# Nanobody mutations against excinuclease ABC subunit C

The target was excinuclease ABC subunit C from Sphingomonas, a protein of bacterial nucleotide excision repair. The sequence used may represent a single domain.

Target sequence: MPAKAGTSGEEGPHLPGWTYIMTNKPRGVLYIGVTAALNQRVQQHREGKGSSFCARYNLTRLVLAEPHDSIDDAIVREKRLKEWRRAWKIALIEETNPEWRDLFGEVWE

Starting nanobody (VHH, 126 residues): QVQLQESGGGLVQAGGSLRLSCAASGNIFSSDPMGWYRQAPGKERELVASILLSVFKYYADSVKGRFTISRDNAKNTVYLQMNSLKPEDTAVYYCAATPDPDSDTGRFDTNKPFYWGQGTQVTVSS

Here is the predicted structure of the unmutated complex.
Amino acid sequence: MPAKAGTSGEEGPHLPGWTYIMTNKPRGVLYIGVTAALNQRVQQHREGKGSSFCARYNLTRLVLAEPHDSIDDAIVREKRLKEWRRAWKIALIEETNPEWRDLFGEVWE
Amino acid sequence: QVQLQESGGGLVQAGGSLRLSCAASGNIFSSDPMGWYRQAPGKERELVASILLSVFKYYADSVKGRFTISRDNAKNTVYLQMNSLKPEDTAVYYCAATPDPDSDTGRFDTNKPFYWGQGTQVTVSS
């Protein structure tokens, strides 16, 4: 990426955000989250520090990561996905990640 | 805000085929429900077909076996392949989309955000 094209900083409340899904195994327990800092947040989950739910079920595998232009859009998406039926969440993951690979380290912010 | 652009309508003889396309842009995901309504003269608008993700499809009884809905996630576009067309299929066809599917059916809920295209005329002559 050209340095001159990337010299402007990002503004505060309009920073990009992520909606993501953690699991313990293919078609396992699902956790839907939102963050402005995906790699840092997923690392917290992998260390058992992300949430008590994720720690209890050992949800350390990142299986979906959706970027958004703003964190507010990511929050709206997260709330909607939480109301989806389980079968729909599984199909969403499998459309881009049919092998349920851990995406940590493959998604760049 | 969501924008829907339809194409593919026209005049066709009975027994013929048409393929409608609808491209979506704006704050909606390619995984979100899209579909097609139609409204014939003097009739109420009816849901013809819808798709959630790539796999959860619905068809009205009047079109089952003749119409096929599909989507291309890379283009964020949904298609309606209409085969064995009958004069009764004559209508304005409207693309529809929602970022918030009905939690029971996975289709459209008019009490939630819901977007329409401008419509495309399909006329089937006998």
């Amino acid at each position: 990426m050209p340095a001159k094209a990337g010299t402007s900083g990002e503004e505060g409340p309009h920073l990009p955000g992520w909606t993501y899904i953690m699991t313990n195994k293919p078609r396992g327990v699902l956790y839907i989250g939102v963050t402005a800092a995906l790699n840092q947040r997923v690392q917290q989950h992998r260390e058992g520090k992300g949430s008590s739910f994720c720690a209890r079920y050992n949800l350390t595998r990142l299986v979906l990561a959706e970027p958004h232009d703003s964190i507010d859009d990511a929050i709206v998406r997260e709330k909607r996905l939480k109301e989806w039926r389980r079968a729909w969440k599984i199909a969403l993951i499998e459309e881009t990640n049919p092998e349920w690979r851990d995406l940590f380290g493959e998604v760049w912010e | 805000q969501v924008q829907l652009q339809e194409s593919g309508g026209g005049l066709v003889q009975a027994g013929g085929s048409l393929r409608l396309s609808c491209a979506a842009s704006g704050n909606i995901f390619s995984s979100d429900p899209m579909g097609w309504y139609r409204q014939a003269p003097g009739k109420e608008r009816e849901l013809v077909a819808s798709i959630l993700l790539s796999v959860f499809k619905y068809y009205a009884d009047s079109v089952k076996g003749r119409f096929t809905i599909s989507r291309d996630n890379a283009k964020n576009t949904v298609y309606l392949q209409m085969n064995s067309l009958k004069p009764e299929d004559t209508a304005v066809y409207y693309c529809a989309a929602t970022p918030d599917p009905d939690s029971d059916t996975g289709r459209f809920d008019t009490n939630k955000p819901f977007y329409w295209g401008q419509g495309t005329q399909v006329t089937v002559s006998s």

The site was largely helical, with a basic patch (Arg77, Arg80), a hydrophobic stretch (Trp84, Trp88, Ala91, Leu92) and the acidic Glu95, flanked by His68 on a strand and Arg85 in a loop. The starting nanobody set CDR1 against His68 and Arg77, CDR2 against the helix from Trp88 to Glu95, and CDR3 against Arg80, Trp84 and Arg85. Numbering runs sequentially along each chain and follows no antibody scheme.

All structures and binding outcomes here were computed, not measured. Each variant was built from and compared with the working design, meaning the best design up to that point. Mutations are always in the nanobody.

## Asp102→Tyr

The nanobody bearing Asp102→Tyr was predicted to bind far worse than the starting design. Asp102, in CDR3, had only grazed the target's Trp88, and the variant could not be placed reliably on the target. So slight a contact does not explain the loss, though a bulky ring may have disturbed the loop. Asp102 stayed.

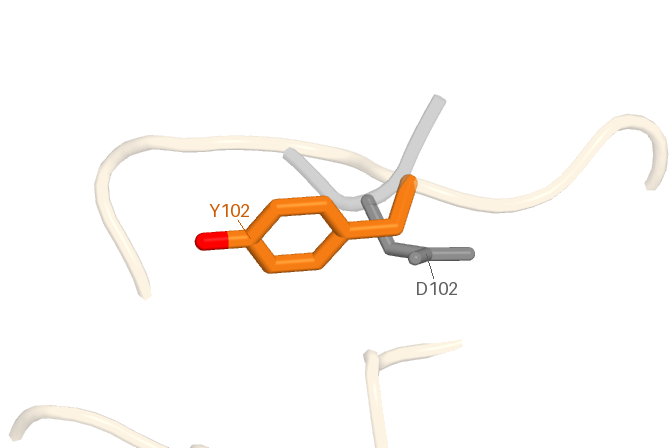
Asp102→Tyr, with no target residue near enough to draw; close-ups show the old side chain in gray, the new one in orange and target residues in blue. Only one of the repeated predictions is pictured each time, with dashes for its possible hydrogen bonds; the text goes by what most predictions agree on, which may be fewer bonds.

## Phe29→Ala and Phe56→Leu

The variant with Phe29→Ala and Phe56→Leu was a far weaker predicted binder and was dropped. In CDR1, Phe29 had rested against the target's His68 and Arg77, while Phe56 in CDR2 had covered Trp88 and Ala91. No trustworthy binding mode emerged without them. Shrinking both aromatic side chains probably cost packing, but their separate effects were unknown.

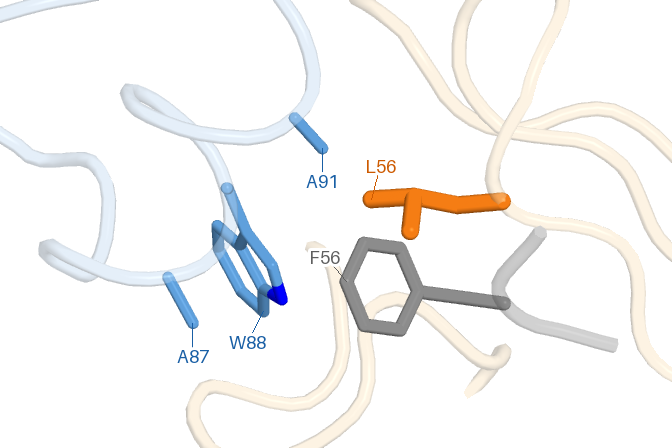
Phe56→Leu beside the target's Ala87, Trp88 and Ala91.

## Phe29→Tyr and Asp100→Tyr

With Phe29→Tyr and Asp100→Tyr, predicted binding went up. Tyr29 kept the packing against the target's His68 and Arg77 and added a hydrogen bond to His68. In CDR3, Tyr100 replaced a salt bridge to Arg80 with a hydrogen bond and removed a negative charge that had sat near the target's Glu83.

The nanobody's Leu53 also gained contact with Trp84, and its Pro101 with Trp88. Either the new bonding or the relief of repulsion could have helped, so neither mutation could be credited alone. Both entered the working design.

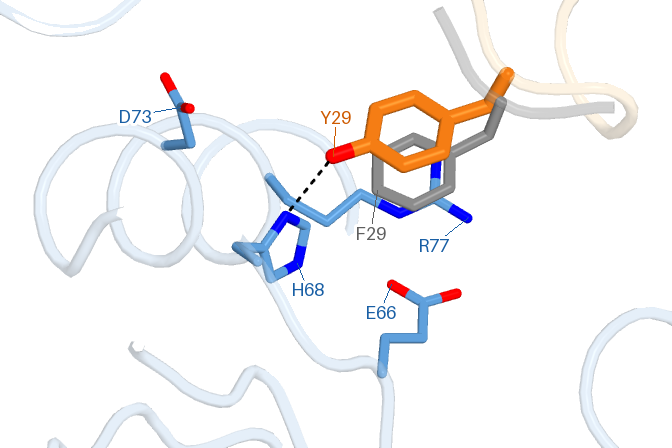
Phe29→Tyr among the target's Glu66, His68, Asp73 and Arg77.

## Asp32→Tyr

The nanobody carrying Asp32→Tyr was expected to hold the target far less well than the working design. Asp32, in CDR1, had formed a salt bridge with the target's Arg77, and the tyrosine variant had no dependable placement. The charge pair was gone, but the trouble may equally have been fitting a large ring into the space of a short side chain. Asp32 was retained.

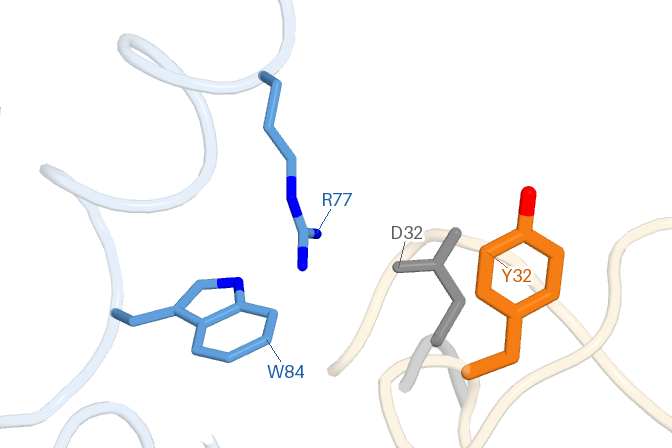
Asp32→Tyr near the target's Arg77 and Trp84.

## Leu53→Ile and Ser54→Asp

Built with Leu53→Ile and Ser54→Asp, both in CDR2, this variant was modelled as a far weaker binder and was set aside. Leu53 had nestled among the target's Trp84, Trp88, Ala91, Leu92 and Glu95, and Ser54 had hydrogen bonded to Glu95 through both backbone and side chain. The variant's position on the target was uncertain. Isoleucine branches closer to the backbone and may have fitted poorly, while aspartate would have put a negative charge beside Glu95.

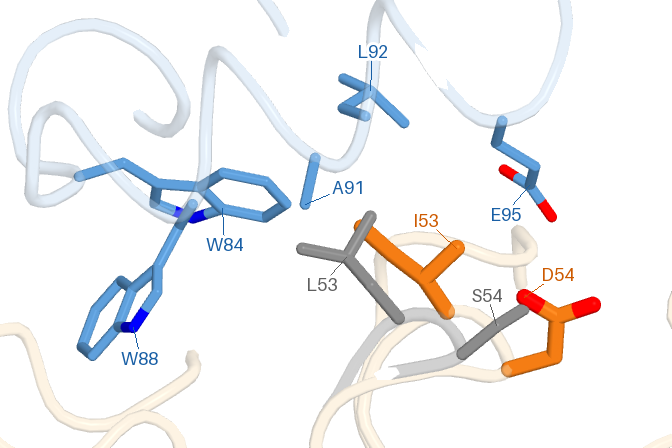
Leu53→Ile and Ser54→Asp against the target's Trp84, Trp88, Ala91, Leu92 and Glu95.

## Ser54→Thr and Thr98→Ser

Under Ser54→Thr and Thr98→Ser, computed binding rose. Thr54 preserved serine's hydrogen bonds to the target's Glu95 and also packed against it, as might be expected from keeping the hydroxyl and adding a methyl group. Position 98, in CDR3, made no lasting target contact with either residue. Thr54 thus offered the more visible explanation, although an indirect effect of Ser98 remained possible. Both were carried forward.

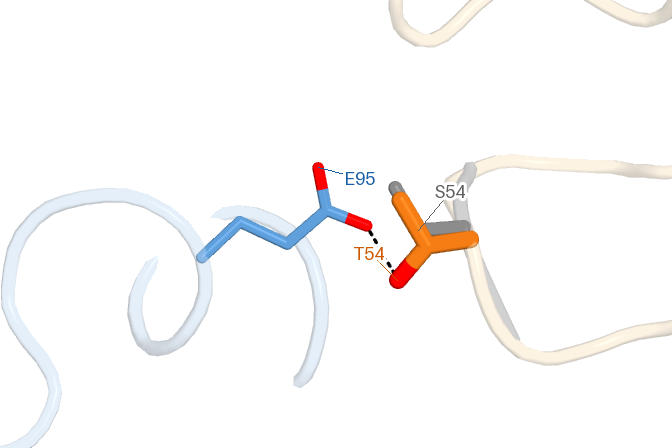
Ser54→Thr next to the target's Glu95.

## Ser103→Thr

The nanobody with Ser103→Thr was predicted to bind about as well as the working design. Ser103, in CDR3, had lightly brushed the target's Arg85 and Trp88. Threonine did the same and also just reached Glu83. The added methyl group apparently found little to pack against at this edge, and serine was kept.

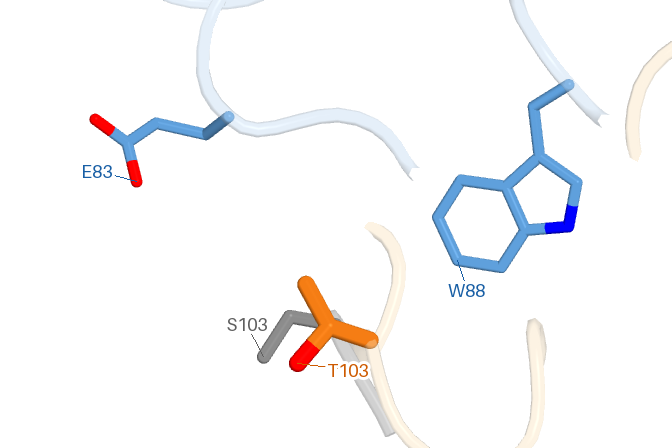
Ser103→Thr near the target's Glu83 and Trp88.

## Leu53→His

The Leu53→His variant was by far the weaker predicted binder. Leucine's contacts with the target's Trp84, Trp88, Ala91, Leu92 and Glu95 gave way to an unresolved binding mode. A flat, polar imidazole was probably a poor substitute for a branched hydrocarbon on this mostly nonpolar surface. As a lone mutation, it showed directly that position 53 was sensitive, and Leu53 stayed.

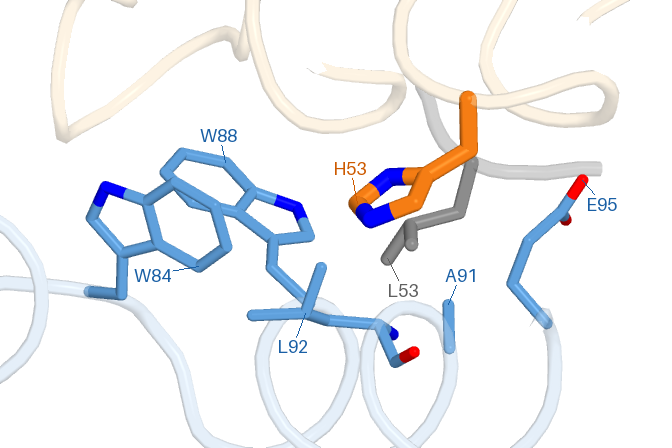
Leu53→His facing the target's Trp84, Trp88, Ala91, Leu92 and Glu95.

## Leu53→Lys and Tyr100→Phe

With Leu53→Lys and Tyr100→Phe, predicted binding fell steeply, and the pair was rejected. No convincing complex was obtained. Lysine would have brought a charge into leucine's hydrophobic seat by the target's Trp88 and Leu92. Phenylalanine lacked the hydroxyl of Tyr100, which had been hydrogen bonded to and packed against Arg80. Because a change at position 53 could be so damaging by itself, the value of that hydroxyl remained open.

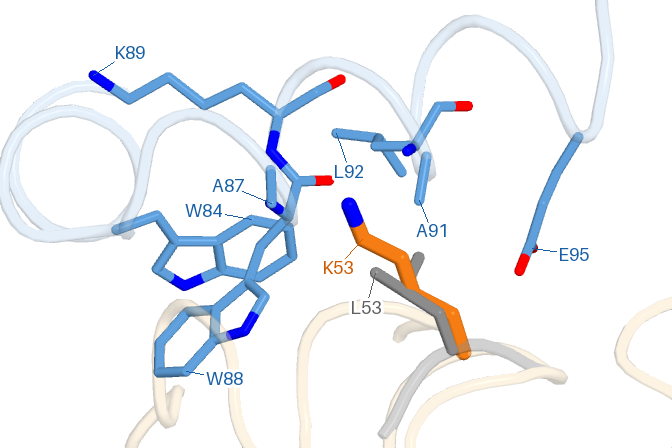
Leu53→Lys, laid onto the earlier design's pose, with target residues including Trp84, Trp88, Lys89, Leu92 and Glu95.

## Leu53→Phe and Phe56→Leu

The nanobody bearing Leu53→Phe and Phe56→Leu was computed to bind far worse than the working design and was discarded. Leu53 had lain between the target's Trp84 and Glu95, with Phe56 alongside on Ala87, Trp88 and Ala91. After the swap, the nanobody could not be positioned with any certainty. The overall composition was unchanged, which suggested that this surface needed the proper shape at each position as well as hydrophobicity.

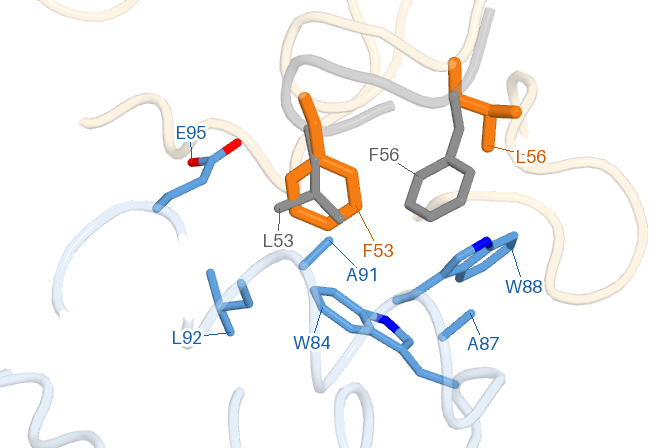
Leu53→Phe and Phe56→Leu over the target's Trp84, Ala87, Trp88, Ala91, Leu92 and Glu95.

## Tyr100→Asp and Ser103→Ala

The variant combining Tyr100→Asp and Ser103→Ala was a much weaker binder in the prediction and was not kept. Tyr100 had packed and hydrogen bonded at the target's Arg80, whereas Ser103 had scarcely met Arg85 and Trp88. No reliable arrangement was found for the variant. Restoring aspartate may have revived the repulsion with Glu83, but the starting design had bound in the model with Asp100, so that was probably only part of the cause.

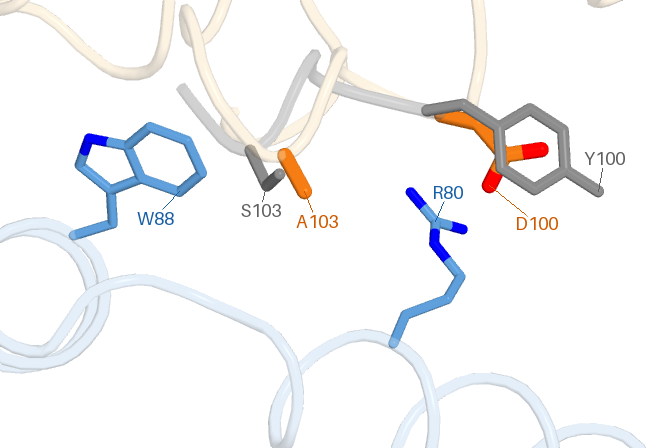
Tyr100→Asp and Ser103→Ala with the target's Arg80 and Trp88.

## Ser31→Met

With Ser31→Met, predicted binding rose sharply, and the variant became the working design. Ser31, in CDR1, had hydrogen bonded to the target's Arg77, yet methionine made no persistent target contact.

The gains appeared at its neighbors. Tyr29 gave up its hydrogen bond to the target's His68, formed one to the backbone of Pro67 and packed against Glu66. Asp32 lost its salt bridge to Arg77 and settled against Trp84. Methionine may have let CDR1 seat itself differently, though the contacts did not show how. Evidently the salt bridge was dispensable in this arrangement.

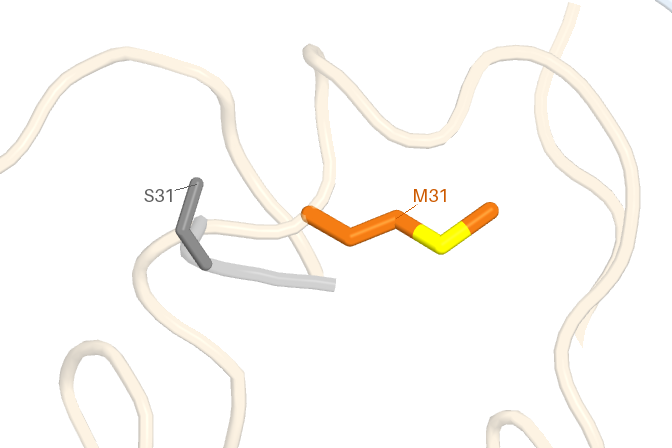
Ser31→Met, with the old binder laid onto the new pose and no target residue near enough to draw.

## Tyr29→Gln and Asp32→Val

The nanobody carrying Tyr29→Gln and Asp32→Val was predicted to bind far less well than the working design. Tyr29 had packed against the target's Glu66, His68 and Arg77 and bonded to the Pro67 backbone, while glutamine merely skimmed Arg77. Val32 still lay against Trp84, as aspartate had. The visible damage was at position 29, suggesting that a flexible amide could not replace the ring, although valine may have contributed. Neither was adopted.

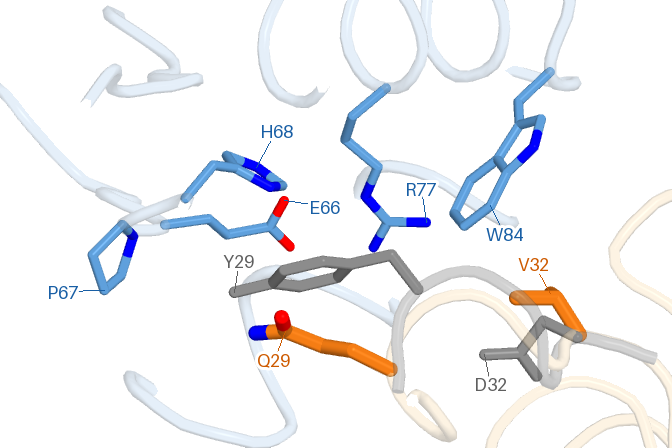
Tyr29→Gln and Asp32→Val with the target's Glu66, Pro67, His68, Arg77 and Trp84.

## Tyr29→His and Phe56→Ser

Made with Tyr29→His and Phe56→Ser, this variant was a far weaker modelled binder and was abandoned. Its placement was too doubtful to yield contacts. Histidine is shorter than tyrosine and may have fallen short of the target's Pro67 backbone, while serine offered little to cover Ala87, Trp88 and Ala91 as Phe56 had. Either change could have accounted for the loss.

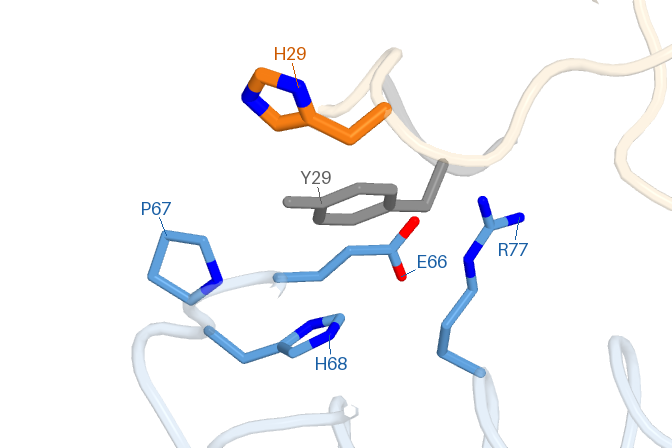
Tyr29→His, laid onto the earlier design's pose, beside the target's Glu66, Pro67, His68 and Arg77.

## Leu53→Met and Phe56→Leu

With Leu53→Met and Phe56→Leu, computed binding dropped a long way. Met53 kept most of leucine's contacts but missed the target's Ala91. Leu56 touched only Trp88, losing Ala87 and Ala91, and the nanobody's Thr54 no longer packed against Glu95. Alanines leave low spots on a helix face, and the original side chains appeared to fill these better. Leu53 and Phe56 were retained.

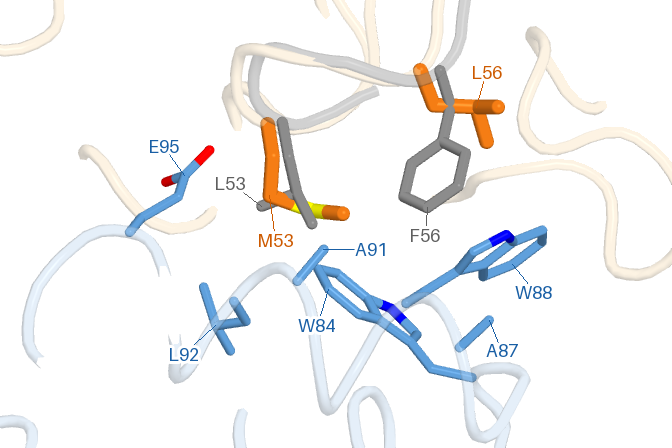
Leu53→Met and Phe56→Leu against the target's Trp84, Ala87, Trp88, Ala91, Leu92 and Glu95.

## Tyr29→Ile and Ser30→Asn

The nanobody with Tyr29→Ile and Ser30→Asn was expected to bind worse than the working design, and neither mutation was kept. Ile29 still packed against the target's His68 and Arg77 and added a backbone hydrogen bond to Arg77, but lost Glu66 and Pro67. Ser30 had only grazed Arg80, whereas Asn30 packed against and hydrogen bonded to Arg77.

In CDR3, meanwhile, Pro99 came away from the target's Arg80 and Pro101 from Trp84. The extra attention to Arg77 apparently did not repay these losses.

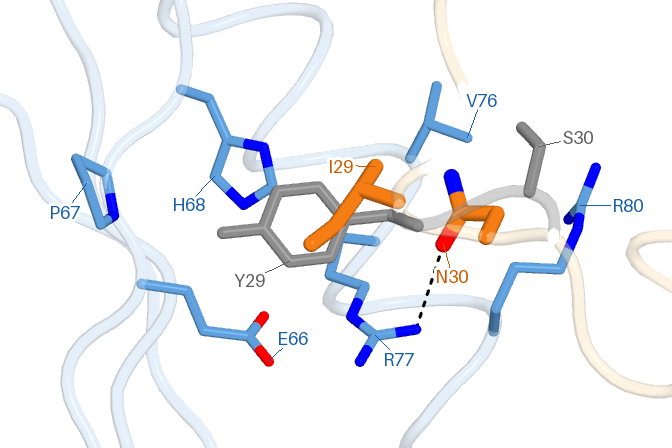
Tyr29→Ile and Ser30→Asn near the target's Glu66, Pro67, His68, Val76, Arg77 and Arg80.

## Asp102→Asn

The Asp102→Asn variant was neither clearly stronger nor weaker in predicted binding, so aspartate stayed. Both residues made only glancing contact with the target's Trp88. Since a neutral side chain of similar size was tolerated, the earlier result with tyrosine more likely reflected bulk than loss of charge.

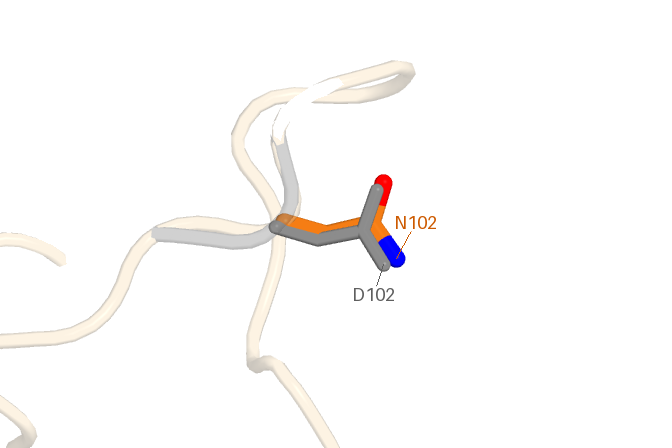
Asp102→Asn, with no target residue near enough to draw.

## Leu53→Gly and Tyr100→Thr

With Leu53→Gly and Tyr100→Thr, predicted binding declined heavily, and the working design was left unchanged. The variant had no credible placement. Glycine removed the side chain that had spanned the target's hydrophobic stretch, and threonine was probably too short to lie along Arg80 as tyrosine had. The two effects could not be separated.

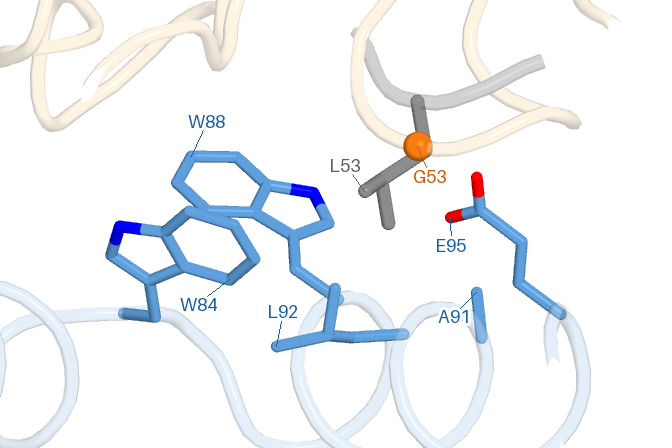
Leu53→Gly opposite the target's Trp84, Trp88, Ala91, Leu92 and Glu95.

## The resulting design

The best design overall carried Phe29→Tyr, Ser31→Met, Ser54→Thr, Thr98→Ser and Asp100→Tyr. It was predicted to bind far better than the starting nanobody, and its interface was modelled with confidence.

Final sequence: QVQLQESGGGLVQAGGSLRLSCAASGNIYSMDPMGWYRQAPGKERELVASILLTVFKYYADSVKGRFTISRDNAKNTVYLQMNSLKPEDTAVYYCAASPYPDSDTGRFDTNKPFYWGQGTQVTVSS

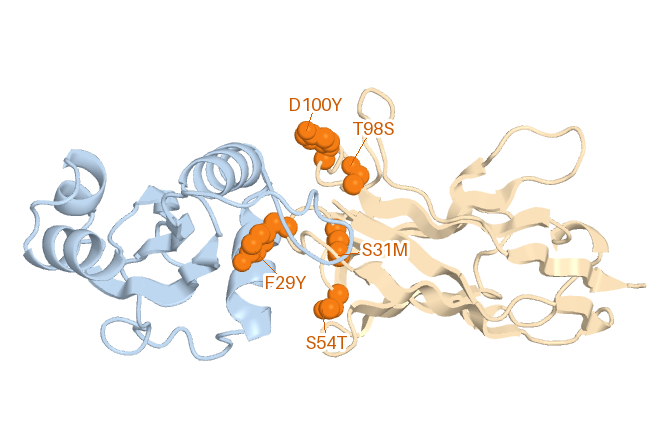
The whole final complex, with the target in pale blue, the nanobody in pale orange and side chains that differ from the start as orange spheres.

## What the target wants from a binder

The predictions favored close hydrophobic packing on the helix around the target's Trp88. In CDR2, Leu53 and Phe56 supplied it, supported by Leu52. Every variant altering position 53 or 56 fared far worse, although only Leu53→His was tested alone. The target's Glu95 was well served by a small hydroxyl residue at nanobody position 54, with threonine in the best design, and by a hydrogen bond from framework Asn73.

In CDR1, the predictions favored Tyr29, whose ring lay against the target's Glu66, His68 and Arg77 while it bonded to the Pro67 backbone. They also favored Met31, apparently for an indirect effect, with the compact Asp32 resting on Trp84. In CDR3, Tyr100 and Pro99 met the target's Arg80, and Pro101 packed against Trp84 and Trp88. The Ser103 backbone and an Asp104 salt bridge engaged Arg85. Positions 102 and 103 tolerated conservative changes without gain.

The predictions argued against large rings at nanobody positions 32 and 102 and against polar or reshaped side chains at 53. With less certainty, they disfavored smaller residues at 29, 56 and 100 and an acid facing Glu95. Salt bridges to the target's Arg77 and Arg80 were not worth preserving for their own sake, since both disappeared in variants with better predicted binding.